# Substitutions in a nanobody against a bacterial GIY-YIG domain-containing protein

Target, a GIY-YIG domain-containing protein (possibly one domain of it): MDQTFVVYILANRARGVLYVGVTNDLSRRLAEHRAKLVPAFTTRYGVTCLVHIETYNSILEARAREHSLKRWRRTWKFELIEKDNPEWRDLSDDMSS

Starting nanobody: QVQLQESGGGLVQAGGSLRLSCTTSGVIYTILSMSWFRQAPGEEREFVGEIRLVENKRRYADSVKGRFTISRDNAKNTFYLQMNSLKTEDTAVYYCARPFQISHSYSEEHWDPWGQGTQVTVSS

Predicted structure:
Amino acid sequence: MDQTFVVYILANRARGVLYVGVTNDLSRRLAEHRAKLVPAFTTRYGVTCLVHIETYNSILEARAREHSLKRWRRTWKFELIEKDNPEWRDLSDDMSS
Amino acid sequence: QVQLQESGGGLVQAGGSLRLSCTTSGVIYTILSMSWFRQAPGEEREFVGEIRLVENKRRYADSVKGRFTISRDNAKNTFYLQMNSLKTEDTAVYYCARPFQISHSYSEEHWDPWGQGTQVTVSS
């Protein structure tokens, strides 16, 4: 019953190139991005730093959020990220313990 | 931002069960983890357990392991602490809290402000 869907944002540097994605297994998806097993965009620009995470109860909500965020202006995404992650840290460093 | 409110406490006989609720305001999607703590009179606040949502992992203090379970109700924006096989030493005010997720602090000791809590009293 506890199914979690994750909307995430990757960056190559603070206020740099951003990638918005959705997954039900963030650790595997990050490993795919970092191993260059996914299509060109993140591989070409080195966009692998996890800078923002949201969790949702349904895939429909998560996909709607992903779609919305992909249409946001860059500066709005910067503000969203910086609200919880002002130093643009790689949040994956906090995940496994 | 997210506000948390504990409820569901009460008086219960030893061996009994009780389910506490931690109701979140509004924006549950930014909550990445939730922890339960308790404090008996004259004692320090004690960790009870946590759920880490992205990793889908749960962790419990040794004193409650196997008896307490943390869960989330997807539809109600609520986290639960199911307490079974209750003992008199479980008597305390119970709090839910999330670890600090905003800004530069990474300390496990830096928590969002504590709520009022909910009293659990276990009678023998």

The site centres on the target strand I53 to Y56. In the binder's CDR1, Y29 and I31 hydrogen-bond through their backbones to target T55, while Y29 and L32 lay their side chains on the strand. CDR2 reaches target D2, L26 and M95, framework residues R72 and N74 meet target T4 and N57, and CDR3 lies against target D84 and P86. Numbering is sequential along each chain and follows no antibody scheme.

All structures and outcomes here are computed predictions, and real binding may differ. Each round is compared with the template, the best design up to that point.

## Round 1: V54->M

V54 in CDR2 rests against target L26 and M95. V54->M gives a predicted loss of affinity and is dropped. The variant cannot be placed reliably on the target, but the longer methionine may crowd a spot that suits a compact side chain.

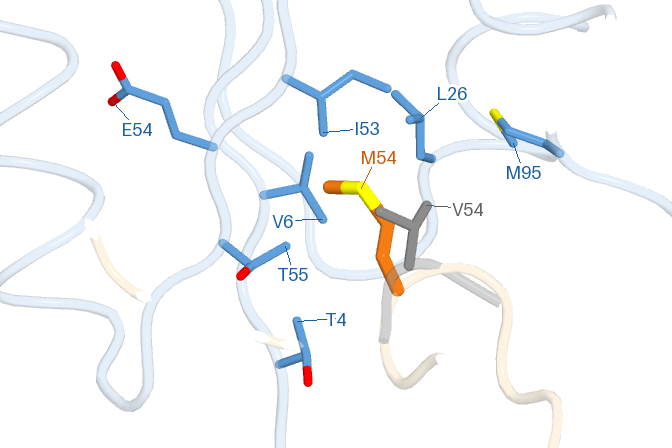
V54->M overlaid on the template pose near target L26, I53 and M95, with the old side chain gray, the new one orange and target residues blue. Throughout, dashed lines are the polar contacts of just the one model drawn; some don't hold up in repeat predictions, and the text doesn't count them.

## Round 2: F100->R

F100 in CDR3 has no consistent partner on the target. Taken alone, F100->R may well give tighter predicted binding, and the variant becomes the template. Arginine finds no lasting partner either, so direct contacts do not explain the gain.

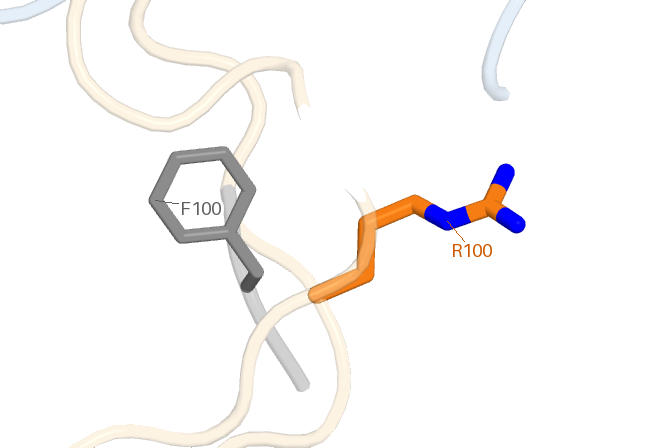
F100->R in the variant's pose, with no target residue close enough to draw.

## Round 3: R52->G + S103->K

Binder R52 grazes target S96, and S103 has no stable contact in this template. The thing to know about this pair is that it greatly weakens the modelled interaction, so it is dropped. No dependable pose emerges, and neither substitution can be singled out.

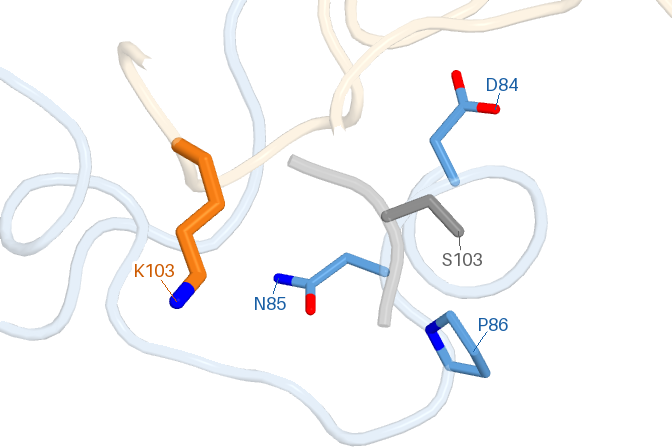
S103->K overlaid on the template pose beside target D84, N85 and P86.

## Round 4: H104->L

H104 in CDR3 leans on target R89. H104->L is predicted to leave the binder about as able to bind, and the template stands. Leucine only brushes target R89 and D94, suggesting that the histidine's packing adds little at this stage.

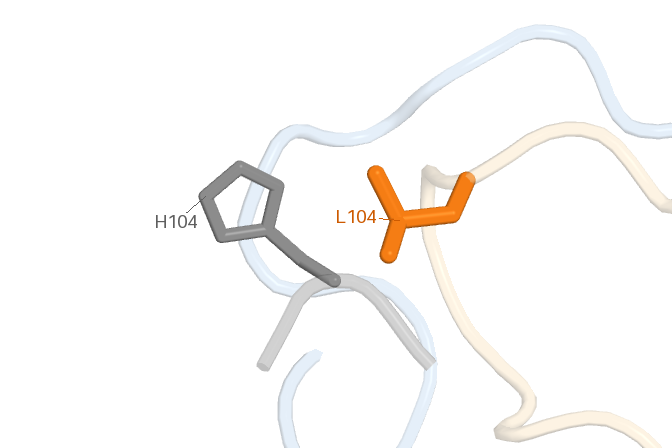
H104->L in the variant's pose, with no target residue drawn.

## Round 5: I102->N

Binder I102 touches target L91, and its backbone hydrogen-bonds to target R89. In our computational screen, I102->N is predicted to leave binding roughly unchanged, and I102 stays. Asparagine holds neither contact, so they may be worth little in this template.

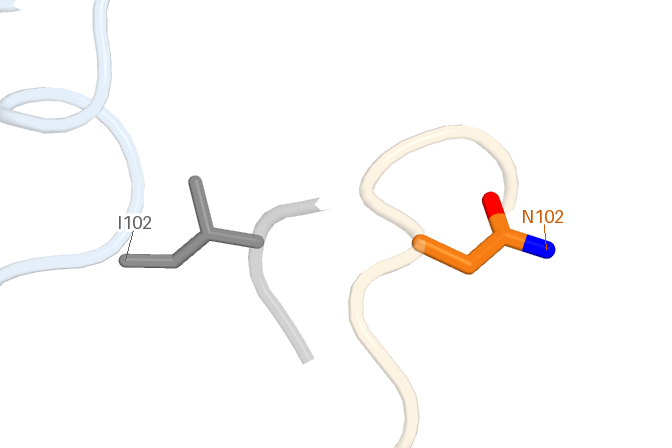
I102->N in the variant's pose, with no target residue within drawing range.

## Round 6: L32->G

L32 in CDR1 sits against target I53. With L32->G applied, binding is expected to fall, so leucine stays. The variant's pose is uncertain, but removing the side chain probably costs a hydrophobic contact with the strand.

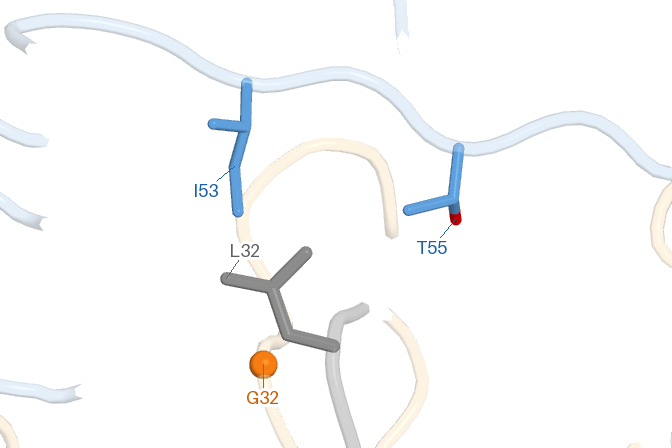
L32->G beside target I53 and T55.

## Round 7: R52->Y + R58->Y

In CDR2, R52 skims target S96 and R58 forms a salt bridge with target D2. The pair brings a predicted loss of affinity and is dropped. Y52 settles against target S96, while Y58 has no regular partner. The lost charge pairing may outweigh the new packing, though the two effects are not separated.

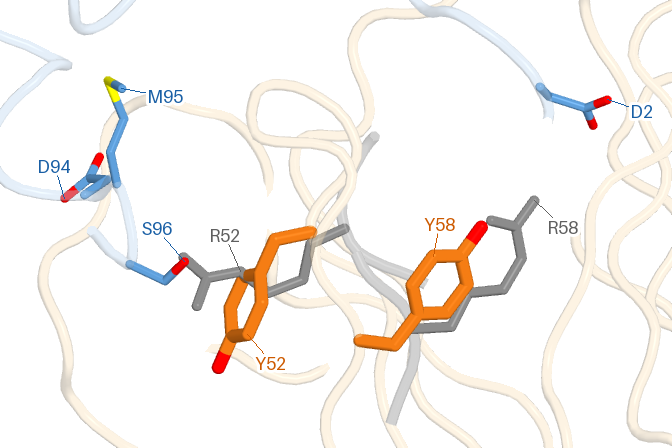
R52->Y + R58->Y with target D2, D94, M95 and S96.

## Round 8: E55->N + R58->T

Binder E55 lightly touches target M95 and S96, and R58 pairs with target D2. By prediction, this variant may well bind less tightly than the template, which stands. Removing two CDR2 charges could matter, but there is no reliable pose to confirm it.

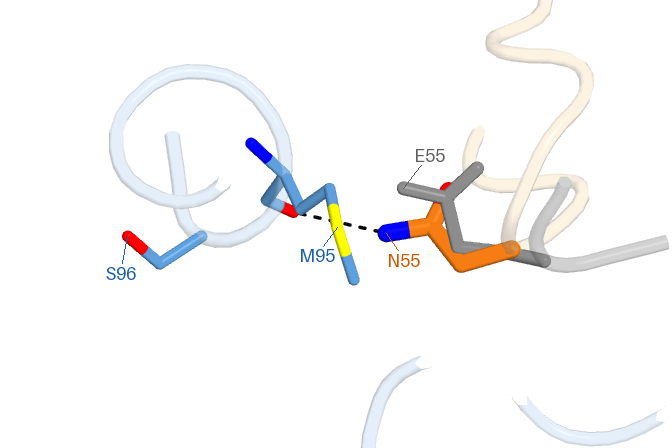
E55->N next to target M95 and S96.

## Round 9: I102->L

Binder I102 contacts target L91 and, through its backbone, target R89. The key point about I102->L is that it greatly strengthens the predicted interaction, making this the template. Leucine itself only grazes target D84 and L91. Elsewhere, binder R52 and N74 gain hydrogen bonds to the backbones of target D94 and Q3, and binder R72 switches from target T55 to T4. The benefit may come from a resettling of the whole interface.

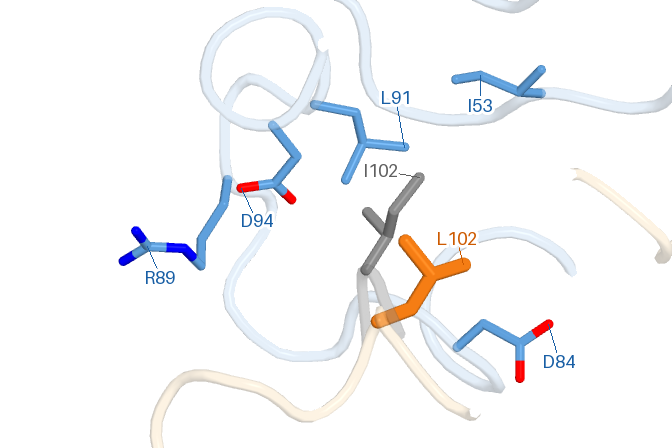
I102->L among target I53, D84, R89, L91 and D94.

## Round 10: Y29->H + R52->T

Binder Y29 lies on target E54 and Y56 and pairs backbones with T55, while binder R52 bonds to the target D94 backbone. The variant is predicted to be less able to bind and is dropped. H29 keeps target T55 and Y56 but loses E54, T52 makes no lasting contact, and binder N74 releases target Q3. Either shorter side chain could be responsible.

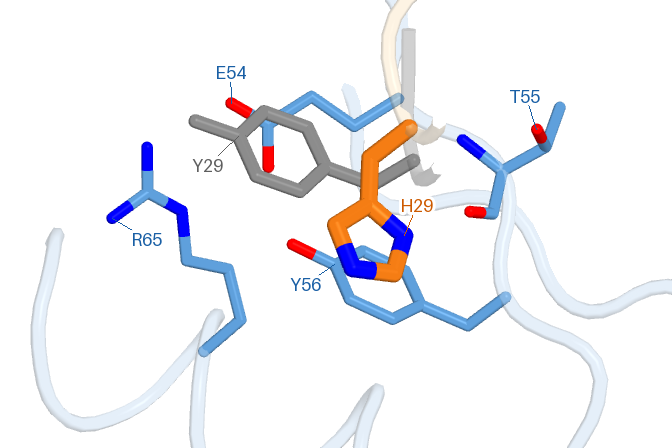
Y29->H with target E54, T55, Y56 and R65.

## Round 11: H104->L

Binder H104 now hydrogen-bonds to target R89 as well as resting on it. H104->L is computed to weaken binding sharply and is dropped. Leucine moves to target M95, and binder E55, R72 and N74 lose contacts with target M95, T4 and Q3. Unlike in round 4, the histidine has a hydrogen bond to lose, which may explain the difference.

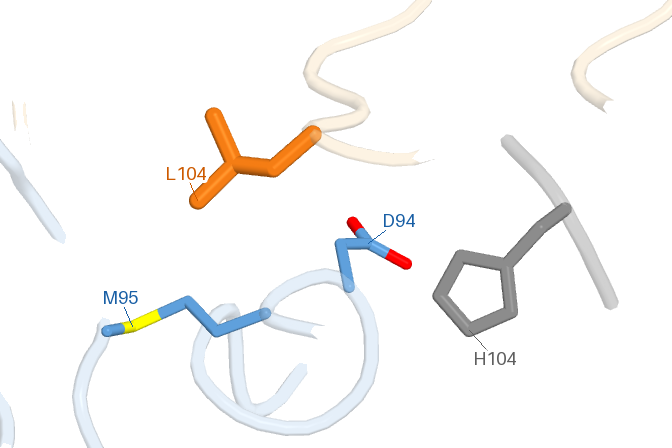
H104->L in the variant's pose near target D94 and M95.

## Round 12: S105->I

S105 in CDR3 hydrogen-bonds to target E87. With S105->I applied, predicted binding is much reduced, so serine stays. Isoleucine has no hydroxyl to make that bond. Binder I31, R52 and R72 also lose hydrogen bonds, while binder L53 and R72 form new contacts around target T55, suggesting a shift to a poorer fit.

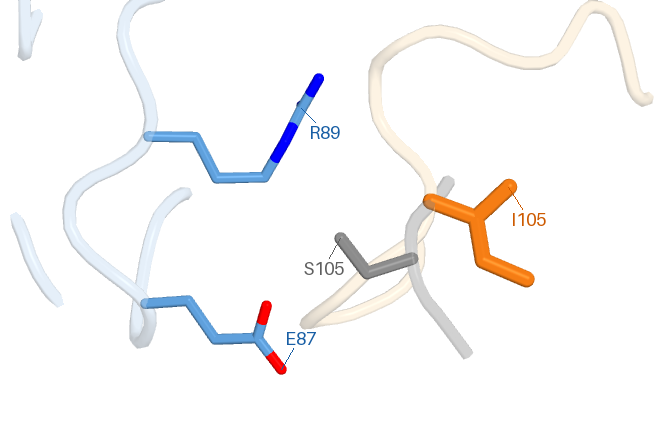
S105->I beside target E87 and R89.

## Round 13: R52->I + H104->S

Binder R52 bonds to the target D94 backbone, and H104 to target R89. The result is a large predicted loss of affinity, and the template stands. Neither replacement engages the target, probably because isoleucine's side chain cannot hydrogen-bond and serine's is too short.

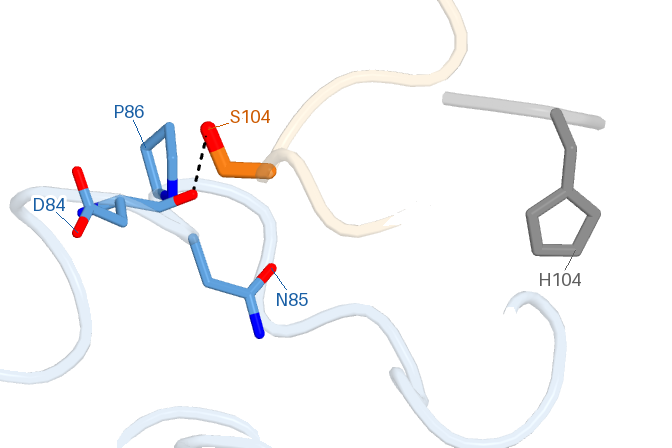
H104->S in the variant's pose with target D84, N85 and P86.

## Round 14: S103->T + W111->Y

Neither CDR3 residue contacts the target consistently. Taken together, the substitutions may well tighten predicted binding, and both enter the template. T103 just reaches target D94, Y111 has no firm contact, and binder H104 now rests on target D94 and bonds to its backbone. A repositioned loop may explain the gain, though either substitution could cause it.

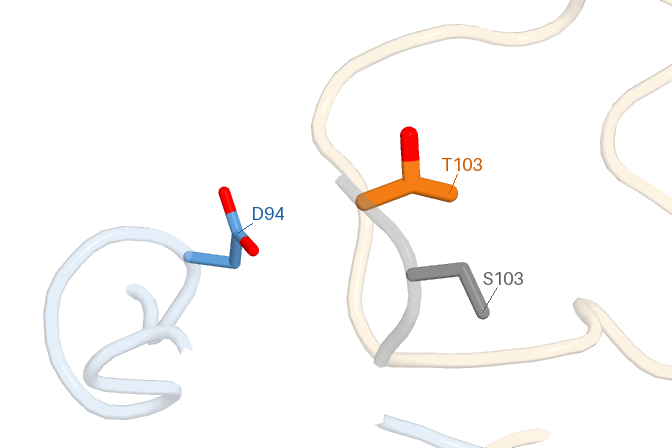
S103->T in the variant's pose next to target D94.

## Round 15: E55->F + H104->R

Binder E55 lies against target M95 and S96 and bonds to the S96 backbone, while H104 holds target D94. This pair greatly weakens the modelled interaction and is dropped. F55 retains only target M95, R104 bonds to the target D93 backbone, and binder R58 loses its salt bridge. Both bulkier residues may fit the target's C-terminal tail poorly.

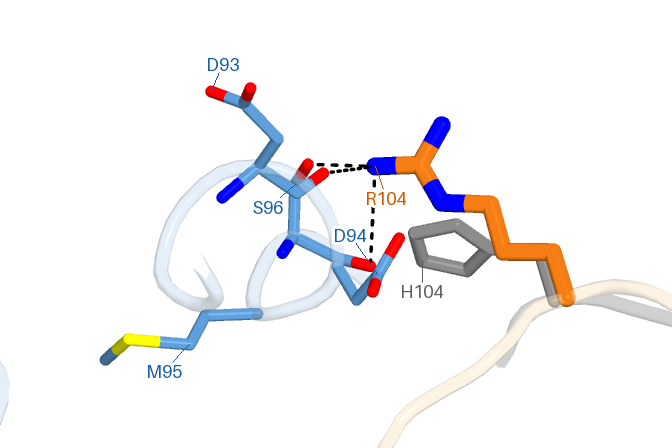
H104->R with target D93, D94, M95 and S96.

## Round 16: L32->P + H104->R

Binder L32 covers target I53, and H104 engages target D94. The variant is expected to be far less able to bind and is dropped. P32 only skims target I53 and T55, R104 brushes target D94 to S97, and binder V54, R58 and R72 lose contacts. The hold on both strand and tail seems to loosen.

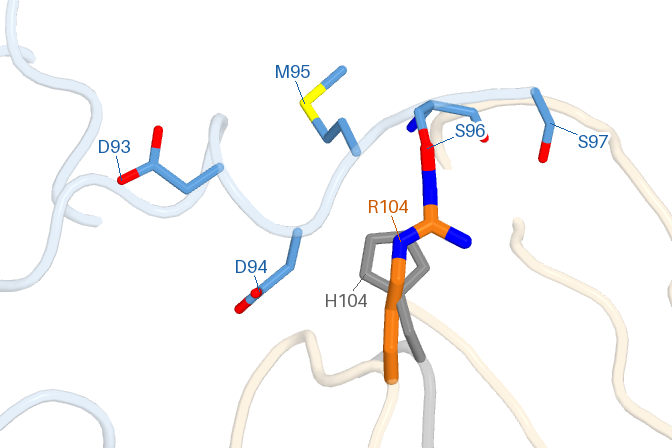
H104->R alongside target D93 to S97.

## Round 17: L32->K

Binder L32 makes a hydrophobic contact with target I53. In our screen, L32->K is predicted to weaken binding, so leucine stays. Lysine still lies on I53 and binder Y29 gains a bond to target T55, but binder R58 and H104 let go of target D2 and D94. A charged side chain probably suits this nonpolar spot less well.

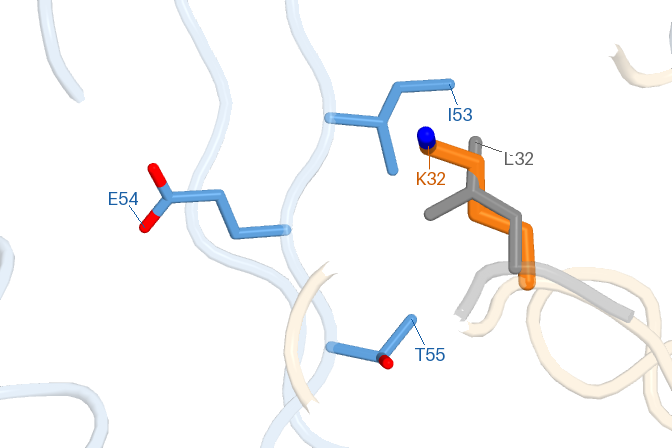
L32->K against target I53, E54 and T55.

## Round 18: Q101->L + H104->L

Binder Q101 grazes target D84, R89 and L91, and H104 bonds to the target D94 backbone. With both substitutions applied, predicted binding is enhanced, and the variant becomes the template. L101 nestles against target D84, N85 and L91, L104 against target D94 and S96, and binder R52 against S96 too. This added packing may outweigh the lost contacts of binder V54 and R58 with target V6 and D2. Neither leucine is tested alone on this template.

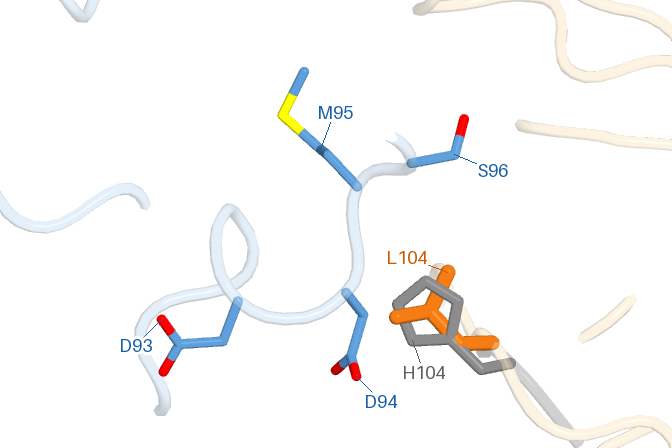
H104->L among target D93, D94, M95 and S96.

## Round 19: R52->I + K57->S

Binder R52 hydrogen-bonds to target S96 and the D94 backbone, and binder K57 to the target S97 backbone. The pair gives a large predicted loss of affinity and is dropped. Neither new residue holds the target, and binder V54, L102 and L104 lose packing, although E55 gains a bond to target S96. Long hydrogen-bond donors probably help secure the tail.

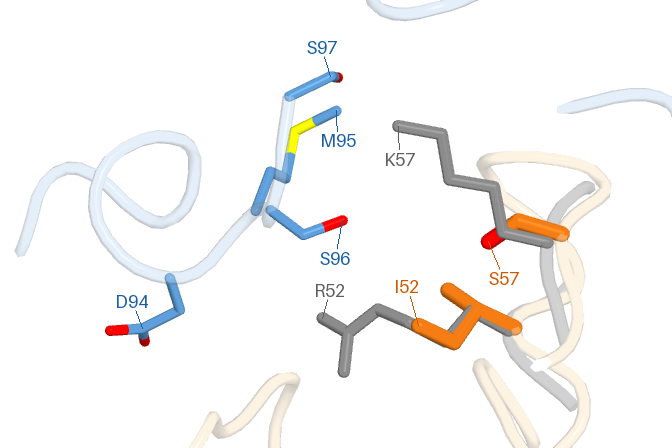
R52->I + K57->S with target D94, M95, S96 and S97.

## The resulting design

The best design comes from round 18 and is predicted to bind far better than the start. It carries F100->R + Q101->L + I102->L + S103->T + H104->L + W111->Y.

Final sequence: QVQLQESGGGLVQAGGSLRLSCTTSGVIYTILSMSWFRQAPGEEREFVGEIRLVENKRRYADSVKGRFTISRDNAKNTFYLQMNSLKTEDTAVYYCARPRLLTLSYSEEHYDPWGQGTQVTVSS

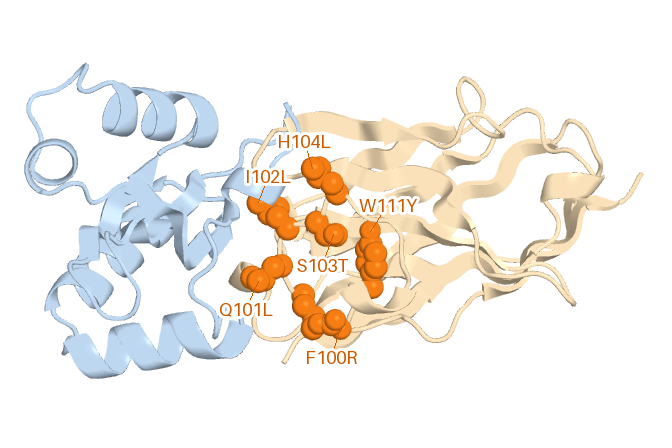
The final complex, with the target pale blue, the binder pale orange and side chains that differ from the start as orange spheres.

## What this target wants from a binder

The predictions favor a binder that holds both the target's I53 to Y56 strand and its D94 to S97 tail. On the strand, that means backbone hydrogen bonds from binder positions 29 and 31, tyrosine at 29 and leucine at 32. A compact valine at 54 suits target L26, and framework R72 and N74 add hydrogen bonds to target T4 and N57. At the tail, the favored binder residues are long and polar: R52, E55 and K57.

In CDR3, the predictions favor leucines at 101, 102 and 104 together, with serine at 105. Leucine at 104 depends on context, since alone it is neutral on one template and very costly on another. R100, T103 and Y111 come with gains despite little or no direct contact.

The predictions disfavor glycine or lysine at 32, methionine at 54 and isoleucine at 105. Every variant that replaces R52 or R58, or introduces P32 or R104, also fares worse, though always alongside a second substitution, and the best design does without the R58 salt bridge.